# Substitutions in a minibinder against a DUF302 protein

The starting design is a 72-residue minibinder that lays its strands and loops against the helices and loops of its target, a DUF302 domain-containing protein from Cytophagales. All structures and effects on binding are computed by a model, not measured.

Target: METNWSKLRPLSKLDQLGETIIKTAFILSQDHNVITSYLNHYGANFKIACLKRGGEFEVLCRQICVDRTTYSFIPHKGLRSNLLIGLVMFIDGQKPVKYLFPSTVWQTPNQLFTNSSVNHAEYGISVNRKTFAELAEYAFEKQILNY

Starting design: MIKFEDFKYEIIKENEEFLLGLIFDKEGKYIGPFLIQFFTDELYNDADDAYVVKYEDNTVTARPKTEEELLQ

Predicted starting complex, target first:
Amino acid sequence: METNWSKLRPLSKLDQLGETIIKTAFILSQDHNVITSYLNHYGANFKIACLKRGGEFEVLCRQICVDRTTYSFIPHKGLRSNLLIGLVMFIDGQKPVKYLFPSTVWQTPNQLFTNSSVNHAEYGISVNRKTFAELAEYAFEKQILNY
Amino acid sequence: MIKFEDFKYEIIKENEEFLLGLIFDKEGKYIGPFLIQFFTDELYNDADDAYVVKYEDNTVTARPKTEEELLQ
């Protein structure tokens, strides 16, 4: 059966599925403990303890359903070394693709990691033909090894 | 009342709009997450490509693909 992710409504259902995808990927790594208590007013969805590399990170889960939009706004209060972004990209007819990157990627904004702050920092992720190659460098399976 | 056959599962969240869960094969190997949207009666899943997950007649089933299906 071919999956049309763009038909899943409202968008909050994709958010729930995307969060589950990222959380279970951390659990299955066996190198991370997922902590279910989190501070939602900072936008983070959960925390992890890194068993191999040490430390704790907050994880903000974001989703892009490419058949609906190519941009995701990042609702966080500031860049911090202990905040990771877990991104799930949904493309109709394909399996979801996972990405992982630190919030500090926005210290050097570019065409993928955008900052459109005329007045305030408004961080985003803009996915298109020009940015797919850079986004691929943040494949979850590669990046999780750094944590 | 949704029935689950041929696999193991874990419910993550359930409300009036959807059921979100995890699918495991009979041996306990993780297959992937699923979501059933009630008002459209549709299944969405990110199951391992080696498996077929179906939702028909209020029943979720999951099985390994046949050799023929793997060649498609």

The binder's Leu20, Pro33 and Leu35 sit against a target helix around Lys13, Gln16 and Leu17. Binder Tyr44 lies near the target's N-terminus, while the binder loop from Asp46 to Asp49 meets target Lys95. Both chains have a Lys13. The starting design is the first running best.

## 1. Tyr44 to Ile

The binder's strand residue Tyr44 rests against target Thr3, Trp5 and Leu8. How does isoleucine compare?

Prediction: The mutant ranks worse, and the model cannot place it reliably. Isoleucine is hydrophobic but probably too short to cover the patch that the aromatic ring spans.

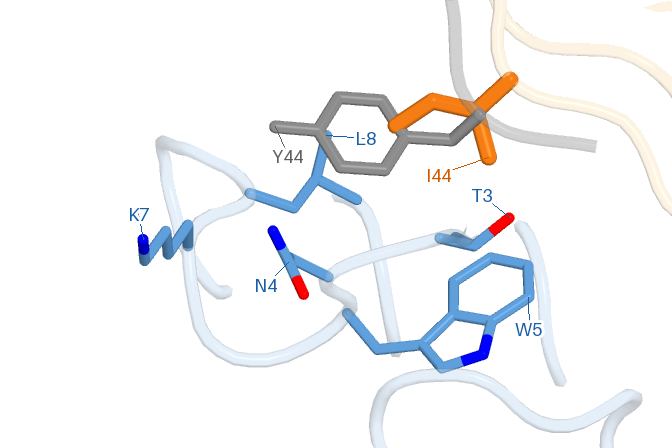
Tyr44 (gray) to Ile (orange), with target Thr3, Trp5 and Leu8 among the residues in blue. Each close-up shows one of several predicted models, with close polar atoms joined by dashes; the discussion ignores those that don't recur across predictions.

## 2. Ile12 to Thr

Binder Ile12, on a strand, has no lasting contact with the target. What does the smaller, polar threonine do?

Prediction: The ranking stays about level. Threonine makes no lasting contact either, so the interface presumably depends little on this side chain.

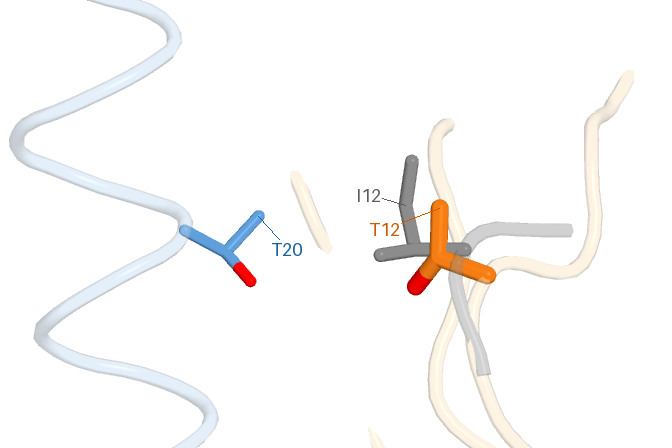
Ile12 to Thr, with target Thr20.

## 3. Asp49 to Met

Asp49, in a binder loop, lies against target Lys95. What happens with methionine there?

Prediction: By the model, binding becomes far less likely, and no dependable pose emerges. Methionine removes a negative charge beside the positive lysine, an attraction that may hold this loop in place.

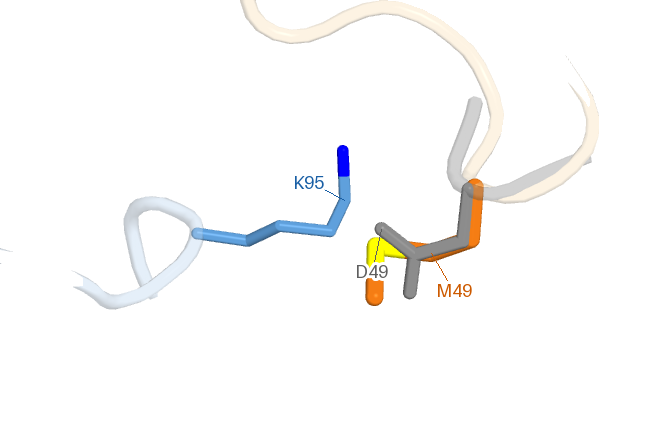
Asp49 to Met, overlaid on the earlier design's pose, with target Lys95.

## 4. Ala47 to Asp

In the same loop, the backbone of Ala47 hydrogen-bonds to target Lys95. How does aspartate fare?

Prediction: It ranks far worse, with its placement uncertain. Although an acid could attract the lysine, a larger side chain may crowd or reshape the loop.

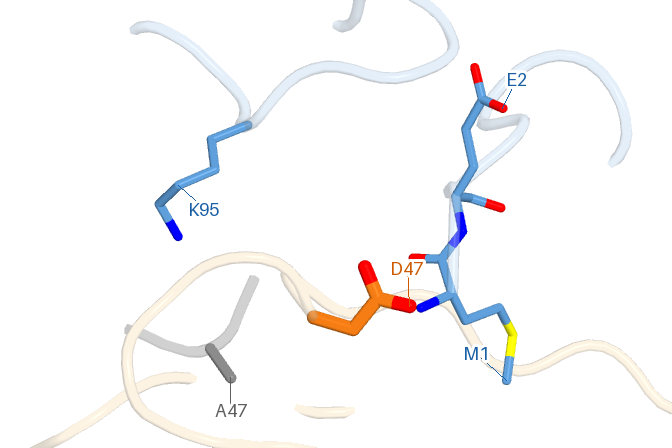
Ala47 to Asp, overlaid on the earlier design's pose, with target Met1, Glu2 and Lys95.

## 5. Leu20 to Lys

From a binder strand, Leu20 presses against target Gln16 and Leu17. What follows from substituting lysine?

Prediction: This mutant is far less likely to bind, by the model, which finds no convincing arrangement for it. Burying a charge against the target's hydrophobic Leu17 is probably costly.

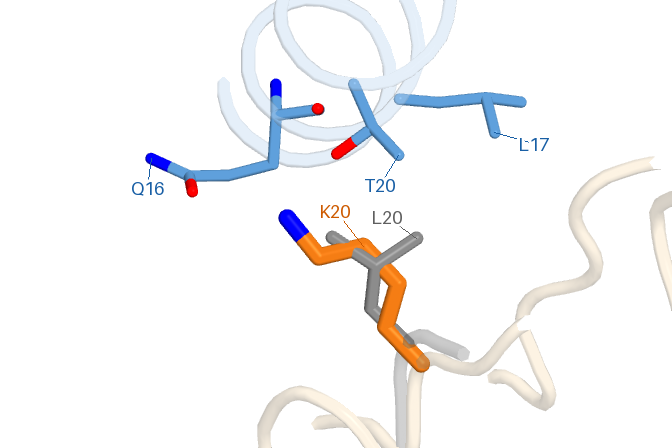
Leu20 to Lys, overlaid on the earlier design's pose, with target Gln16, Leu17 and Thr20.

## 6. Asn45 to His

The binder's strand residue Asn45 only grazes target Thr3 and Trp5. What does histidine do?

Prediction: The mutant ranks better and becomes the running best. Histidine just brushes target Trp5, and binder Phe18 loses contact with target Gln16. These contacts do not explain the gain.

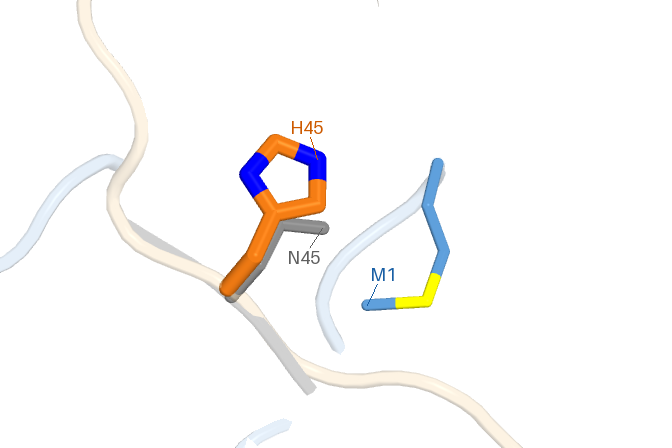
Asn45 to His, with target Met1.

## 7. Leu35 to Trp

In the running best, Leu35 extends from a strand to meet target Lys13. How does tryptophan compare?

Prediction: The ranking is far worse, and the pose is in doubt. The bulky double ring probably cannot fit between the binder's sheet and the target's helix.

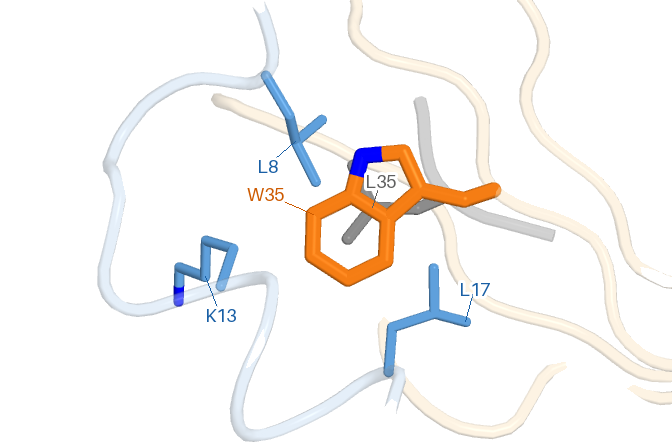
Leu35 to Trp, with target Leu8, Lys13 and Leu17.

## 8. Leu22 to Phe

Leu22, on a binder strand, lightly contacts target Thr20 and Thr24. What happens with phenylalanine?

Prediction: The model makes binding far less likely. The ring settles against target Thr20, and contacts appear elsewhere with target Gln16 and Ile21, but binder Asp49 loses its salt bridge to target Lys95. The extra bulk may shift the binder at that pairing's expense.

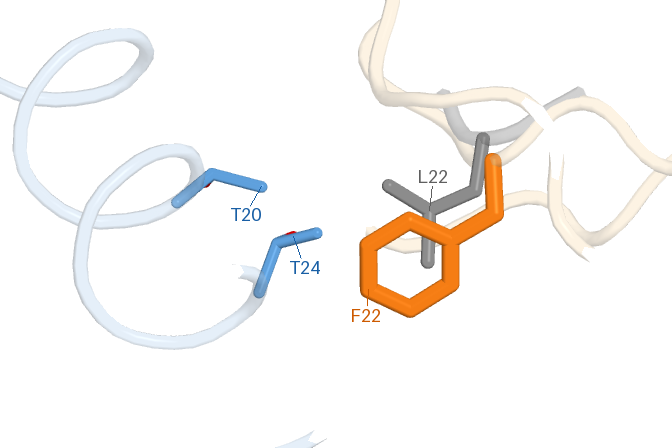
Leu22 to Phe, with target Thr20 and Thr24.

## 9. Tyr30 to Ile

The binder's loop residue Tyr30 hydrogen-bonds to target Thr24 and leans on it and Leu28. How does isoleucine fare?

Prediction: It ranks better and is carried forward. Ile30 meets target Ile27, binder Lys13 gains packing and a hydrogen bond with target Gln16, and binder Pro33 trades target Leu17 for Thr20. A compact hydrophobic side chain may let the sheet seat more comfortably.

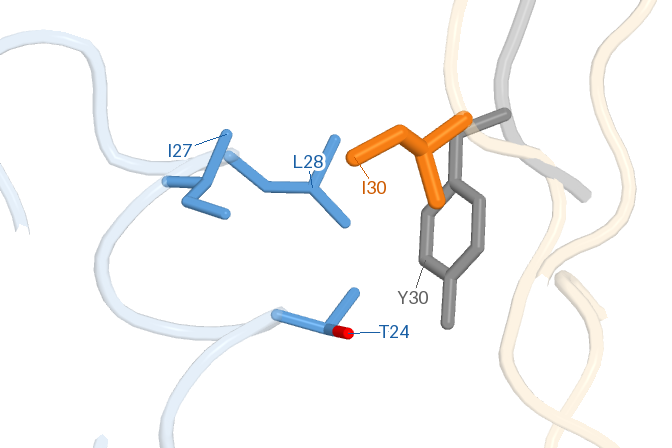
Tyr30 to Ile, with target Thr24, Ile27 and Leu28.

## 10. Leu22 to Arg

Binder Leu22 still skims target Thr20 and Thr24. What does arginine do in its place?

Prediction: This substitution ranks far worse and yields no trustworthy pose. Like phenylalanine, arginine is larger than leucine, which suggests limited room; its charge may add to the cost.

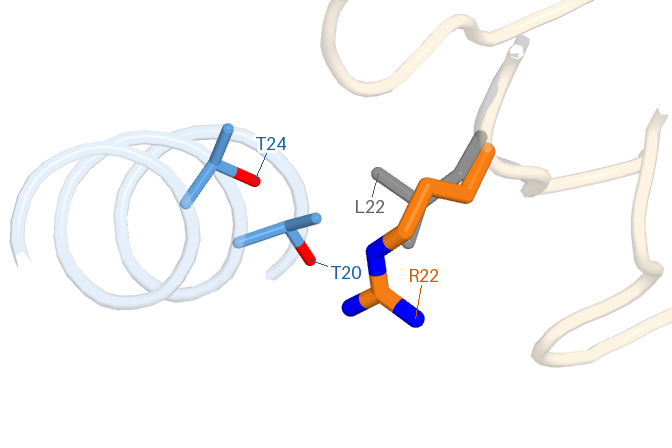
Leu22 to Arg, overlaid on the earlier design's pose, with target Thr20 and Thr24.

## 11. Ala47 to Trp

Binder Ala47 holds target Lys95 through a backbone hydrogen bond. What follows if it becomes tryptophan?

Prediction: Binding is less likely, by the model. The backbone bond survives and binder Ile12 gains contact with target Thr20, so the contacts offer no clear cause. Together with the aspartate result, this suggests the loop prefers a small residue here.

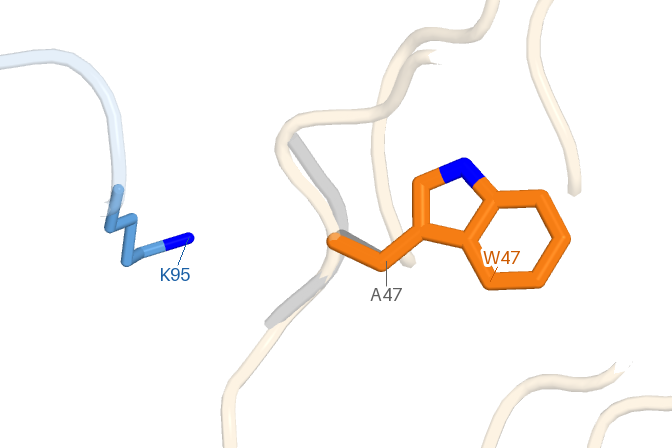
Ala47 to Trp, with target Lys95.

## 12. Lys13 to Glu

The binder's own Lys13, on a strand, lies along target Gln16 and hydrogen-bonds to it. What does reversing its charge with glutamate do?

Prediction: The mutant ranks far worse. Glutamate hardly reaches Gln16, and the hydrogen bond is gone. The reversed charge may matter as well as the lost contact; this mutant cannot separate the two.

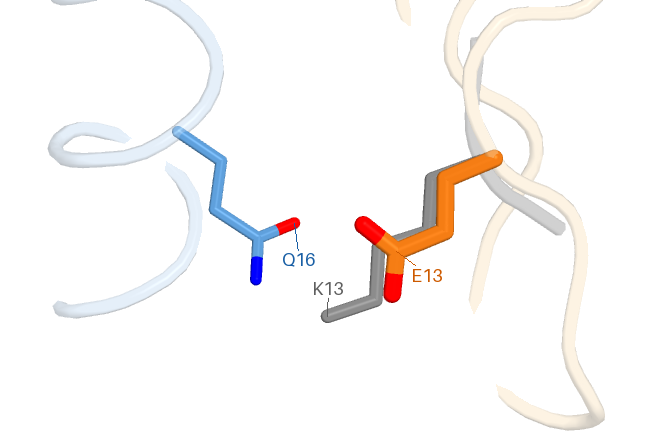
Binder Lys13 to Glu, with target Gln16.

## 13. Pro33 to Leu

Pro33, in a binder strand, nestles among target Thr20, Ile21 and Thr24. How does leucine compare?

Prediction: The model rates it far less likely to bind and cannot settle on a pose. Proline's compact ring probably fits close to the helix, where leucine would protrude or alter the strand's shape.

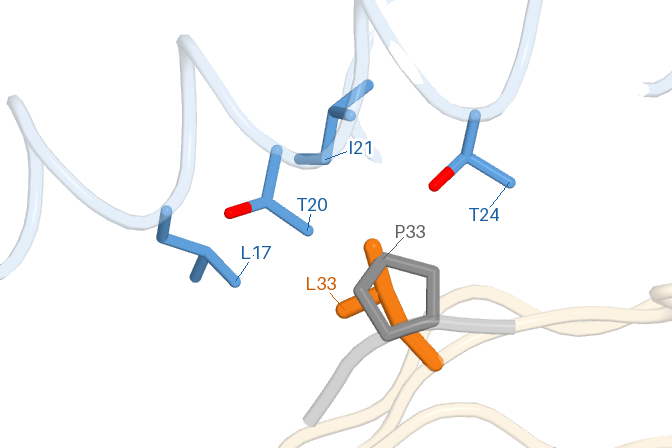
Pro33 to Leu, with target Leu17, Thr20, Ile21 and Thr24.

## 14. Gln37 to Asp

The binder's strand residue Gln37 touches target Leu8 and hydrogen-bonds to target Lys13 and the Arg9 backbone. What happens with aspartate?

Prediction: Binding is more likely, by the model, making this the running best. Asp37 contacts target Leu8 and Lys13 and forms a salt bridge with the lysine, which binder Phe39 now also touches. The charge pairing probably outweighs the lost bond to Arg9 and binder Lys13's release of target Gln16.

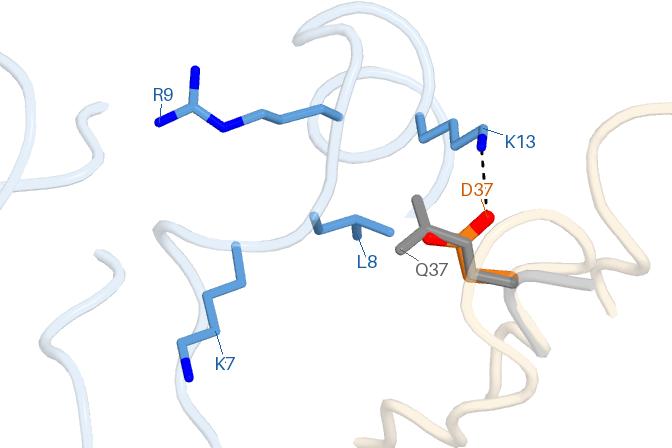
Gln37 to Asp, with target Lys7, Leu8, Arg9 and Lys13.

## 15. Phe18 to Gln

Phe18, on a binder strand, rests against target Lys13. How does glutamine fare?

Prediction: It ranks about the same and is not kept. Glutamine retains the lysine contact and adds a hydrogen bond to target Gln16, perhaps just offsetting the loss of the ring.

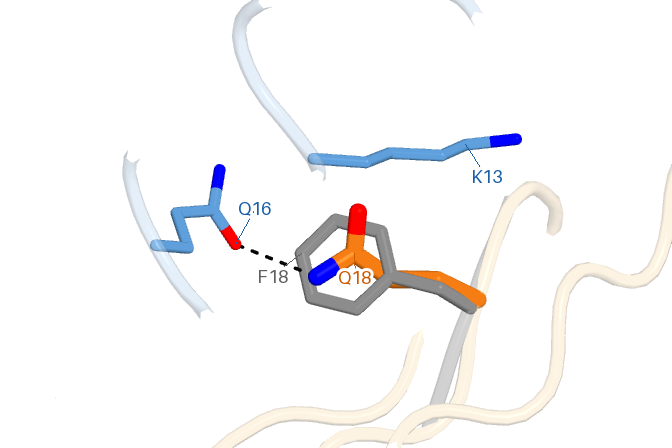
Phe18 to Gln, with target Lys13 and Gln16.

## 16. Phe39 to Asp

The binder's loop residue Phe39 also lies against target Lys13. What does aspartate do here?

Prediction: The modelled likelihood of binding hardly changes, so the running best stands. A salt bridge to that lysine replaces the packing. With binder Asp37 already paired to it, a second acid may add little.

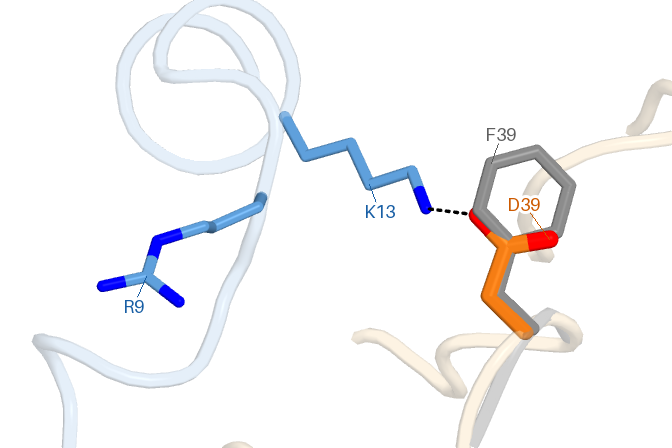
Phe39 to Asp, with target Arg9 and Lys13.

## 17. Ile12 to Leu

Binder Ile12 now makes glancing contact with target Thr20. How does its isomer leucine compare?

Prediction: The two rank alike, and isoleucine stays. Leucine grazes Thr20 too, while binder Pro33 gains target Leu17 and binder Asp46 loses a salt bridge to target Lys98. As with threonine, the position appears peripheral.

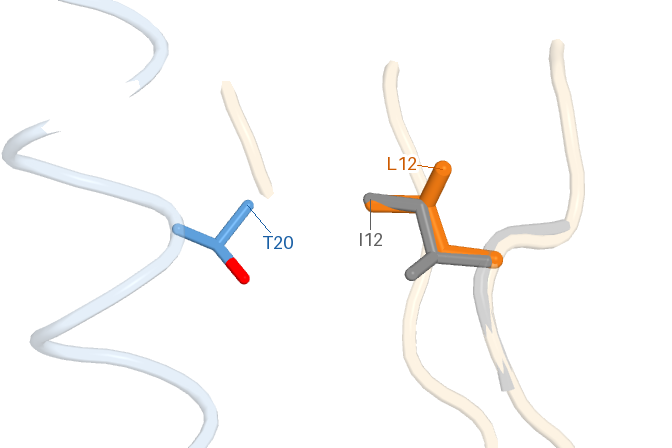
Ile12 to Leu, with target Thr20.

## 18. Glu17 to Asp

Glu17, in a binder loop, brushes target Pro10 and Lys13. What follows from shortening it to aspartate?

Prediction: The ranking is essentially unchanged, and glutamate remains. Aspartate keeps the charge and a faint contact with target Lys13, so length probably matters little at this edge.

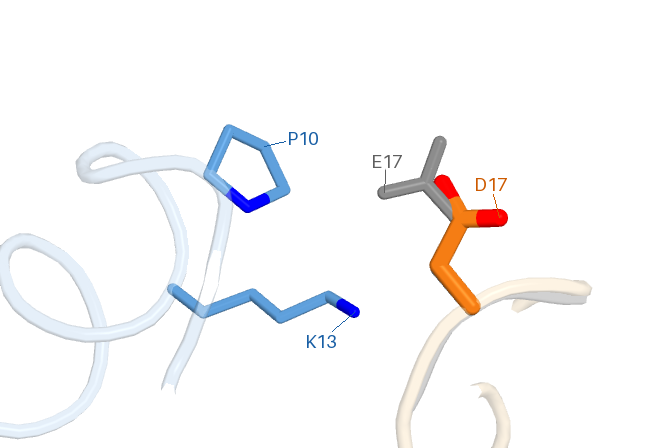
Glu17 to Asp, with target Pro10 and Lys13.

## 19. Ile30 to Trp

The binder's loop residue Ile30 sits against target Ile27. What happens with tryptophan?

Prediction: The mutant ranks worse. Tryptophan contacts target Thr24 and Leu28, as tyrosine did, and binder Asp46 loses its salt bridge to target Lys98. Large aromatic rings here seem to seat the binder less well.

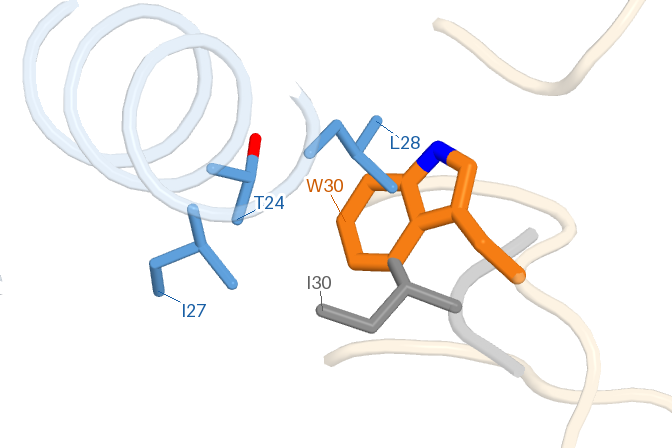
Ile30 to Trp, with target Thr24, Ile27 and Leu28.

## What this target wants from a binder

The best design carries Asn45 to His, Tyr30 to Ile and Gln37 to Asp. It ranks far better than the start, and its interface is predicted with confidence.

Final design: MIKFEDFKYEIIKENEEFLLGLIFDKEGKIIGPFLIDFFTDELYHDADDAYVVKYEDNTVTARPKTEEELLQ

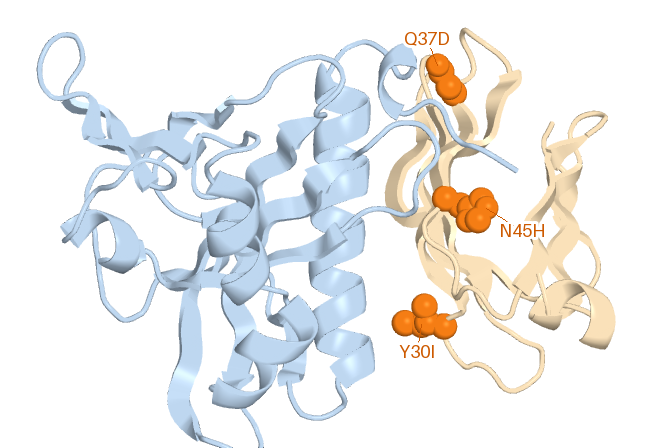
The final complex, with the target pale blue, the binder pale orange and the substituted side chains as orange spheres.

Along the target's helical face, from Lys13 to Ile27, the predictions favor nonpolar binder side chains of modest size: leucine at 20, 22 and 35, isoleucine at 30 and proline at 33. Near target Trp5, they prefer tyrosine to isoleucine at binder position 44 and, for unclear reasons, histidine to asparagine at 45.

They also favor acids facing the target's lysines: binder Asp37 at Lys13, Asp46 at Lys95 and Lys98, and Asp49 beside Lys95. Binder position 47, which bonds through its backbone, does best as a small alanine, while positions 12, 17, 18 and 39 tolerate the substitutions tried.

In the binder, the predictions argue against added bulk at 22, 30, 33, 35 and 47, a positive charge at 20, an acid in place of Lys13, and loss of the acid at 49.